Shaping a nanobody against a bacterial DUF2188 protein

The binder covers a patch of strands and loops on its target, a bacterial DUF2188 domain-containing protein. The strands offer histidine, valine and lysine side chains, while the loops contribute a proline, glycines and several acidic residues. Every structure and outcome here comes from computation, with nothing measured at the bench.

Target sequence: MSKKDVHVVPHPEGWVVKREGADRASSVHDRKADALDAGRDLARKDEVELVIHGQDGKIHDSDSYGNDPHPPGDEKH

Starting nanobody: QVQLVESGGGLVQPGGSLRLSCVDSRSIFSISLKNWYRQAPGKERELVAALSPEGYIMYADSVKGRFTISRDNAKNTVYLQMRDLKPEDTAVYYCNLLDWNTLRPSPWGQGTQVTVSS

A model of the two together, with the target as the first chain:
Amino acid sequence: MSKKDVHVVPHPEGWVVKREGADRASSVHDRKADALDAGRDLARKDEVELVIHGQDGKIHDSDSYGNDPHPPGDEKH
Amino acid sequence: QVQLVESGGGLVQPGGSLRLSCVDSRSIFSISLKNWYRQAPGKERELVAALSPEGYIMYADSVKGRFTISRDNAKNTVYLQMRDLKPEDTAVYYCNLLDWNTLRPSPWGQGTQVTVSS
Repeated sequence: MSKKDVHVVPHPEGWVVKREGADRASSVHDRKADALDAGRDLARKDEVELVIHGQDGKIHDSDSYGNDPHPPGDEKH
Repeated sequence: QVQLVESGGGLVQPGGSLRLSCVDSRSIFSISLKNWYRQAPGKERELVAALSPEGYIMYADSVKGRFTISRDNAKNTVYLQMRDLKPEDTAVYYCNLLDWNTLRPSPWGQGTQVTVSS
């Protein structure tokens, strides 16, 4: 069983922060910046990805807070 | 492969009307966030109207009072009724449904061309 990623989605009521598979939104915000802040906090807390939907219908960005690999230059061998 | 089918576009004079249709027969239609977008030549795609599963609606400021989004769940169809069309409404119109449970958008269809010209 995997943890559920957090999405920030444009919606008629505002910018929705919602986990995949959840019945209800975690929060709803008038401003995208506020939704992004809330979404980052949840994704970091749950160690999952933050998936950001644009108003063009594309996923513009996603951040991983789970099993994030080390940057390539920092990996040990 | 799932495809949305948009239809109803055409060439109209300013002040005219068109009704666009979008059919998506997937079982998740009724619980999807239904979106209409448009893309004019040389511009980015923009959200025009959205209809939530619960019935909440939003419109872009540029189309408020002229466009109406609606749905028929029995026909798995979402509509965009466009009235008082203006040359700046000229674009390819796309629908896209977002499964509100999985939060995965549909693949994009081919769109339907709307041209407003005298």

Numbering runs sequentially along each chain, without an antibody scheme. All changes are in the binder, and each variant is compared with its parent, the best design so far.

Variant 1 changes serine 52 to histidine and asparagine 101 to isoleucine. Ser52 in CDR2 rests against target His11 and Pro12; Asn101 in CDR3 shares a backbone hydrogen bond with target Gly21. Is this an upgrade?

Prediction: No, a large downgrade. No reliable binding arrangement emerges. Histidine may crowd the space that serine fits, but either change could be responsible.

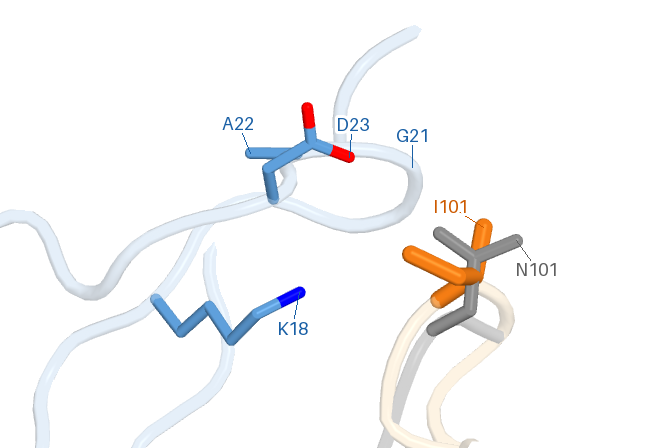
Asparagine 101 to isoleucine near target Gly21 and Asp23, with the old side chain gray, the new one orange and target residues blue. The close-ups each come from a single predicted structure, whose polar contacts are dashed; the text counts only contacts that most of the models share.

Variant 2 changes leucine 33 to methionine and glutamate 54 to tyrosine. Leu33 in CDR1 lies against target His11 and Pro12; Glu54 in CDR2 has no lasting contact. How does this look for binding?

Prediction: Poor; modelled binding deteriorates sharply. The complex becomes uncertain, perhaps because leucine's branched shape matters here.

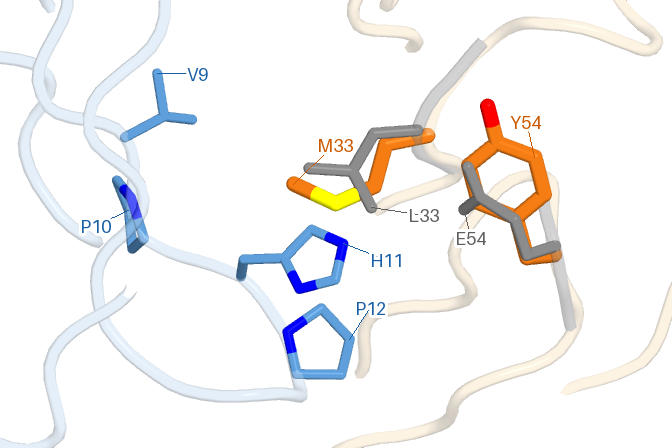
Leucine 33 to methionine and glutamate 54 to tyrosine, with target His11 and Pro12.

Variant 3 changes leucine 33 to phenylalanine, isoleucine 57 to threonine, leucine 98 to isoleucine and threonine 102 to tryptophan. Ile57 in CDR2 grazes target Pro12. In CDR3, Leu98 meets target His53 and Thr102 brushes target Glu20. If the budget covers only improvements, does this qualify?

Prediction: It doesn't; computed binding goes far down. Without a dependable structure, no one change can be blamed.

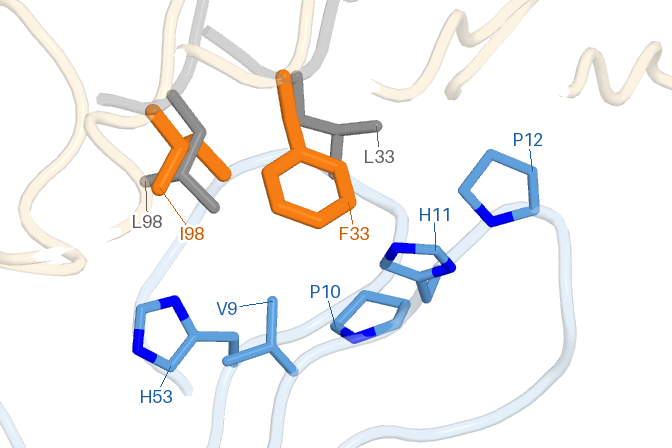
Leucine 33 to phenylalanine and leucine 98 to isoleucine, with target His11, Pro12 and His53.

Variant 4 changes methionine 58 to arginine and asparagine 101 to lysine. Met58 in CDR2 leans on target Pro12, and Asn101 bonds to target Gly21. Is affinity expected to increase?

Prediction: Yes, an increase is expected, and this becomes the parent. Both contacts persist. Arg58 adds a hydrogen bond to the backbone of target Pro12, while Lys101 adds one to target Gly21 and a salt bridge to target Asp23. Long, positive side chains plausibly suit these acidic loops, though the two effects cannot be separated.

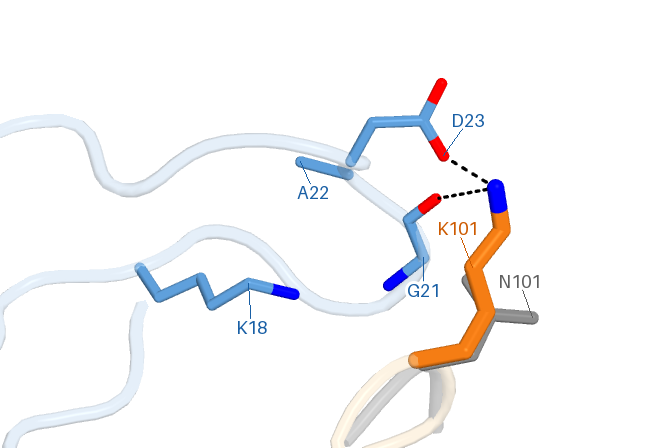
Asparagine 101 to lysine, with target Gly21 and Asp23.

Variant 5 changes tyrosine 56 to lysine and leucine 98 to glycine. Tyr56 in CDR2 covers target Pro12 and Glu13; Leu98 touches target His53. Which way does affinity shift?

Prediction: Downward; affinity likely drops steeply. The binder finds no convincing placement. Glycine may loosen the base of CDR3, or the tyrosine ring may be missed.

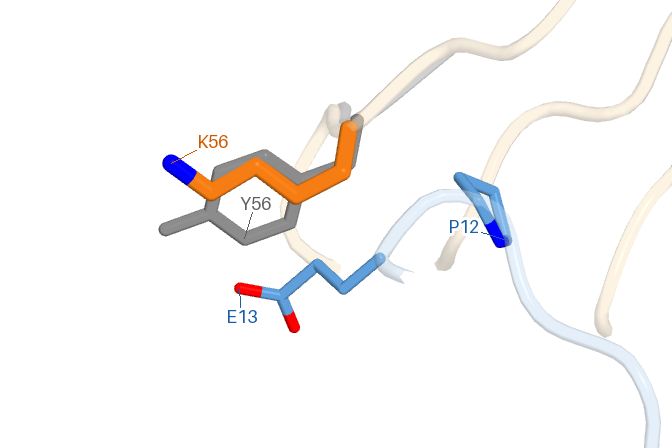
Tyrosine 56 to lysine, with target Pro12 and Glu13.

Variant 6 changes leucine 51 to isoleucine, serine 52 to tyrosine, tyrosine 56 to methionine and leucine 103 to valine. The first three sit around target Pro12, Leu51 only skimming it; Leu103 in CDR3 contacts target His7 and Lys18. Is this an upgrade?

Prediction: No, a severe downgrade. Binder positions 33, 52 and 56 all lose target Pro12, Val103 keeps only target His7, and framework Leu47 loses its backbone bond to target Gln55. Bulk at position 52 may prop the surfaces apart.

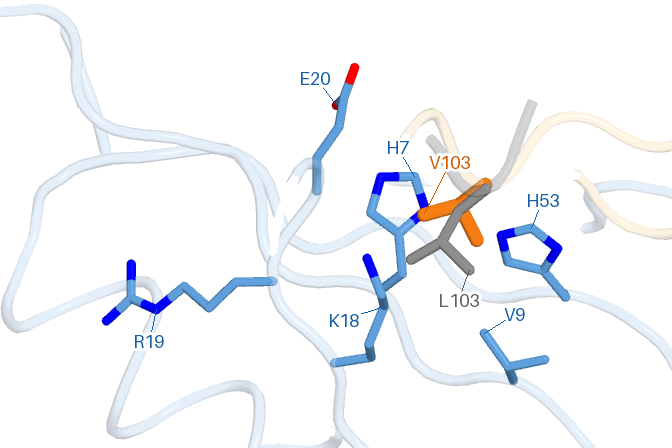
Leucine 103 to valine, with target His7 and Lys18.

Variant 7 changes serine 52 to aspartate, beside target His11 and Pro12, and leucine 103 to isoleucine, beside target His7 and Lys18. How does binding look?

Prediction: Poor; it is expected to deteriorate greatly. Ile103 keeps both contacts, but binder Lys101 loses its extra hydrogen bond. Asp52 hydrogen-bonds to target His11 yet lies near target Glu13, so repulsion may outweigh that gain.

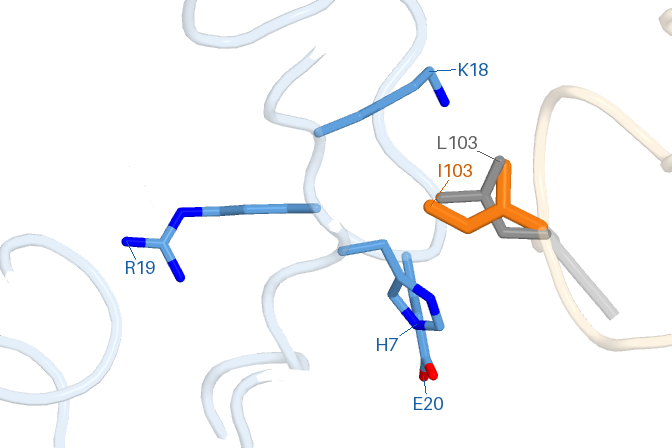
Leucine 103 to isoleucine, with target His7 and Lys18.

Variant 8 changes leucine 33 to phenylalanine, serine 52 to asparagine, leucine 98 to isoleucine and arginine 104 to leucine. The first two touch target His11 and Pro12, the third target His53, and Arg104 in CDR3 grazes target Glu20. Does this qualify as an improvement?

Prediction: It doesn't; modelled binding falls heavily. No trustworthy complex forms, possibly because two enlarged side chains compete for one spot.

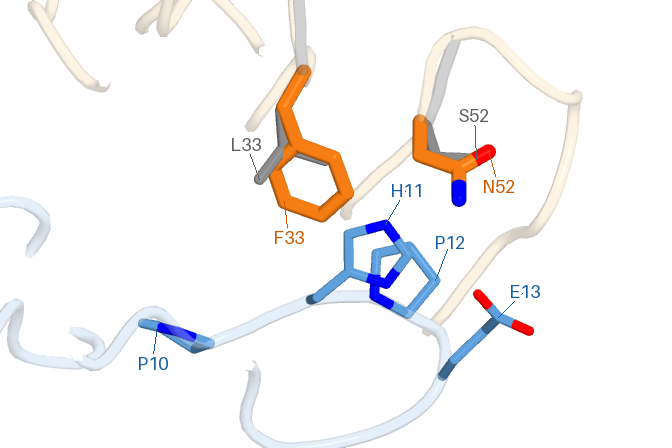
Leucine 33 to phenylalanine and serine 52 to asparagine, laid onto the parent's pose near target His11 and Pro12.

Variant 9 changes alanine 50 to glycine and leucine 98 to valine. Ala50 in CDR2 sits against target Pro12, and Leu98 against target His53. Is affinity expected to increase?

Prediction: No; little change is expected, and the parent stays. Gly50 hardly reaches target Pro12, Val98 loses target His53, and binder Leu47 loses its packing against target Gln55. These contacts appear to contribute little.

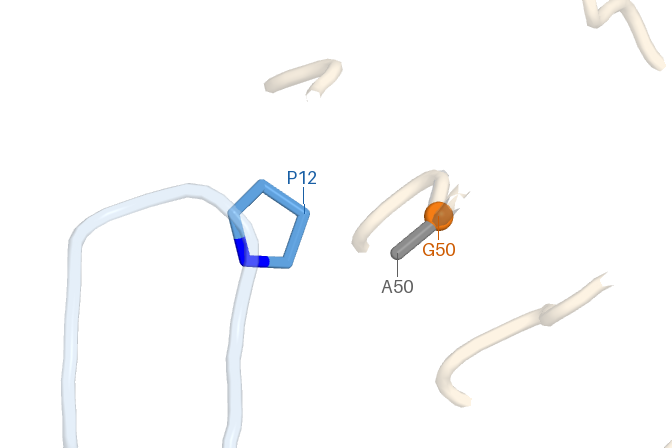
Alanine 50 to glycine, with target Pro12.

Variant 10 changes proline 53 to aspartate and tyrosine 56 to lysine. Pro53 in CDR2 has no stable contact, while Tyr56 covers target Pro12 and Glu13. Which way does affinity shift?

Prediction: Upward; affinity likely rises, and both changes carry forward. Asp53 makes no steady contact, and Lys56 keeps tyrosine's partners. Positive charge may suit target Glu13, though no salt bridge appears. This points suspicion in variant 5 toward the glycine.

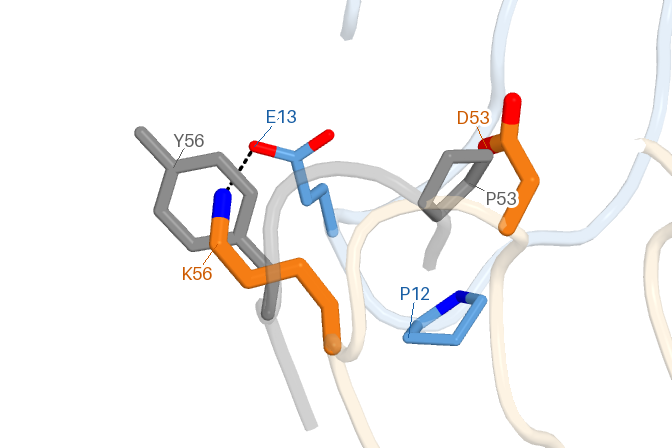
Tyrosine 56 to lysine and proline 53 to aspartate, with target Pro12 and Glu13.

Variant 11 changes leucine 33 to glutamate, leucine 51 to phenylalanine, isoleucine 57 to leucine and arginine 58 to lysine. All four touch target Pro12, positions 51 and 57 only faintly. Is this an upgrade?

Prediction: No, a major downgrade. Binder Glu33 and Leu57 only skim the target, Phe51 has no steady contact, and Lys58 lacks arginine's hydrogen bond. A charge at position 33 probably suits proline's nonpolar ring badly.

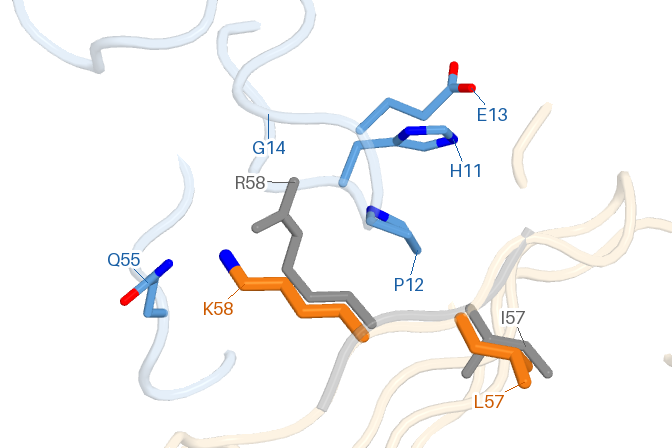
Arginine 58 to lysine and isoleucine 57 to leucine, with target Pro12 and Glu13.

Variant 12 changes serine 52 to histidine and arginine 104 to tyrosine. Ser52 adjoins target His11 and Pro12; in this parent, Arg104 forms a salt bridge with target Glu20. How does binding look?

Prediction: Poor; computed binding weakens drastically. Tyr104 trades the salt bridge for a hydrogen bond and packing. His52 loses target Pro12 and binder Leu33 loses target His11, again suggesting crowding.

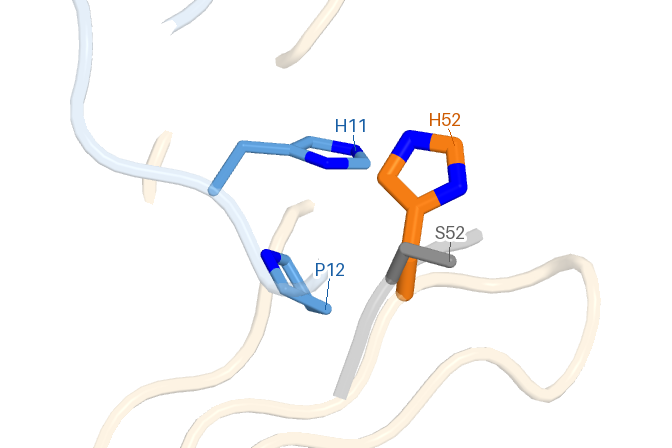
Serine 52 to histidine, with target His11 and Pro12.

Variant 13 changes serine 52 to arginine, lysine 56 to valine, tryptophan 100 to tyrosine and leucine 103 to glycine. The first two flank target Pro12. Trp100 in CDR3 spans target Val9, His11, Val16 and Lys18, the last shared with binder Leu103. Does this earn a place in a budget reserved for improvements?

Prediction: It doesn't; expected binding plunges. No clear binding mode remains, plausibly because the smaller CDR3 side chains cover less of the strands.

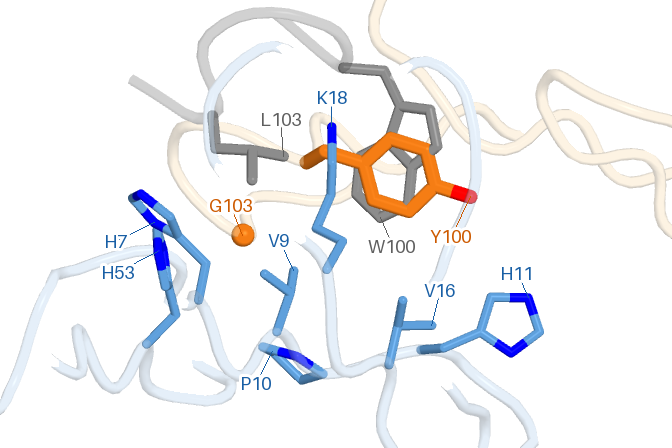
Tryptophan 100 to tyrosine and leucine 103 to glycine, with target His7, Val9, Val16 and Lys18.

Variant 14 changes arginine 58 to asparagine, leucine 98 to phenylalanine, lysine 101 to serine and arginine 104 to lysine. Their target partners include Pro12, His53, Asp23 and Glu20, respectively. Is affinity expected to increase?

Prediction: No; a large decrease is expected. The binder's placement is unresolved. Asparagine and serine may be too short to preserve the polar links.

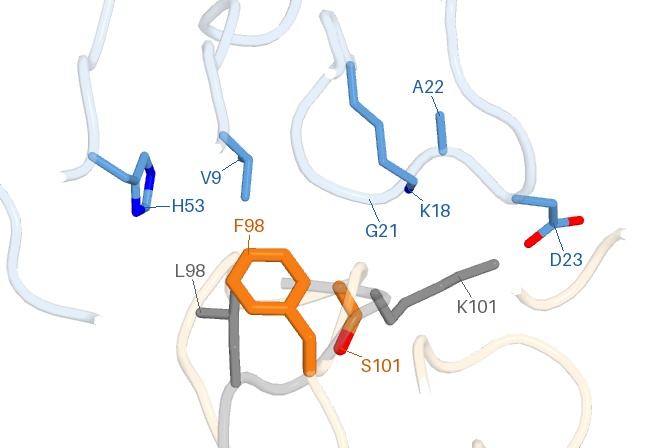
Lysine 101 to serine and leucine 98 to phenylalanine, with target Gly21, Asp23 and His53.

Variant 15 changes leucine 33 to serine, leucine 51 to phenylalanine, arginine 58 to lysine and lysine 101 to tyrosine. The first three border target Pro12; Lys101 holds target Gly21 and Asp23. Which way does affinity shift?

Prediction: Downward; affinity likely drops a long way. The binder sits differently, with Ser33 bonding to target Asp23 and Tyr101 against target His11, Glu13 and Val28. Weakening its hold on both loops may let it slip.

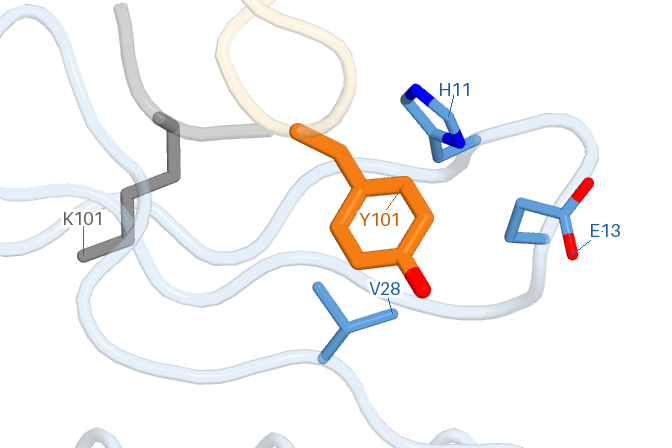
Lysine 101 to tyrosine, with the parent laid onto the new pose near target His11, Glu13 and Val28.

Variant 16 changes arginine 58 to tyrosine and arginine 104 to tyrosine. The first hydrogen-bonds to target Pro12, and the second pairs with target Glu20. Is this an upgrade?

Prediction: No, a downgrade. Tyr58 rests on target Pro12 and Tyr104 on target His7, Glu20 and Ile59, but packing apparently cannot repay the lost polar links.

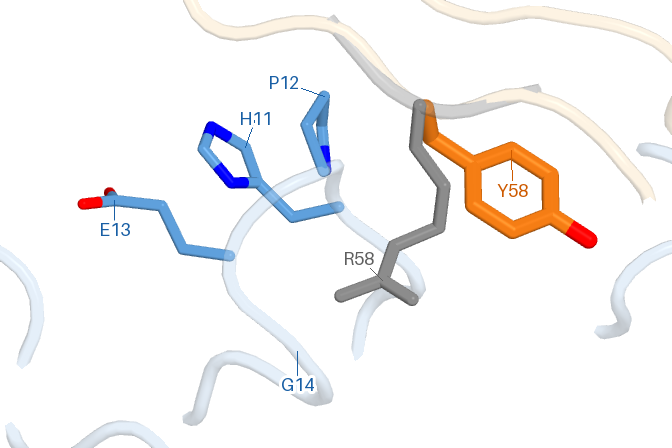
Arginine 58 to tyrosine, with target Pro12 and Glu13.

Variant 17 changes phenylalanine 29 to valine, lysine 56 to tyrosine, leucine 103 to phenylalanine and serine 106 to alanine. Phe29 in CDR1 and Ser106 in CDR3 lack lasting contacts. Lys56 meets target Pro12 and Glu13, and Leu103 meets target His7 and Lys18. How does binding look?

Prediction: Promising; modelled binding improves, and all four changes are kept. Tyr56 retains lysine's partners and Phe103 additionally reaches target Glu20, though binder Lys101 loses its extra hydrogen bond. The broad ring at 103 may help, but its effect is not isolated.

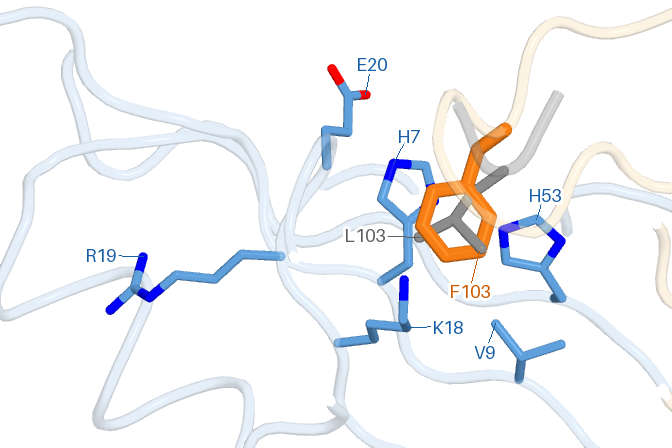
Leucine 103 to phenylalanine, with target His7, Lys18 and Glu20.

The best design accumulates variants 4, 10 and 17, with position 56 back at tyrosine, and is predicted to bind far better than the start.

Final sequence: QVQLVESGGGLVQPGGSLRLSCVDSRSIVSISLKNWYRQAPGKERELVAALSDEGYIRYADSVKGRFTISRDNAKNTVYLQMRDLKPEDTAVYYCNLLDWKTFRPAPWGQGTQVTVSS

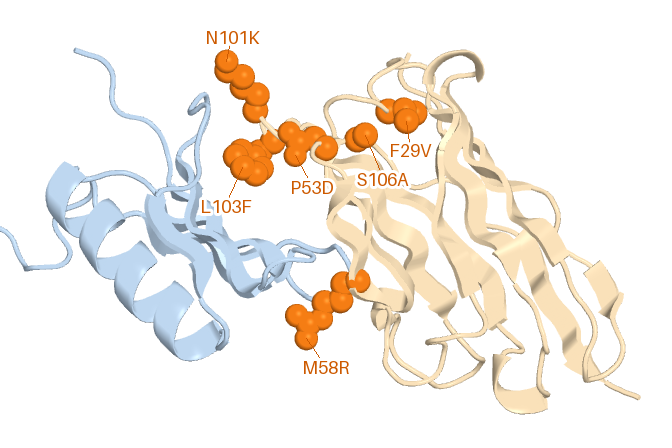
The final complex, with the target pale blue, the binder pale orange and side chains that differ from the start as orange spheres.

The predictions favor a close fit around target His11 and Pro12, supplied by binder Leu33, a small Ser52, tyrosine or lysine at 56, and Arg58, whose hydrogen bond does not persist in the final complex. Over the strands they favor broad rings, binder Trp100 and Phe103, and beside target Asp23 a positive Lys101. Binder framework residues Tyr37, Arg45, Leu47 and Trp108 meet the target loop from Gln55 to Lys58, but their preferences are untested.

The predictions argue against enlarging binder Ser52, replacing Leu33, shrinking positions 100 and 103, or giving up Arg58 and Lys101. Modest trimming at binder positions 50 and 98 seems tolerated. Because every variant combines changes, each of these preferences remains an inference.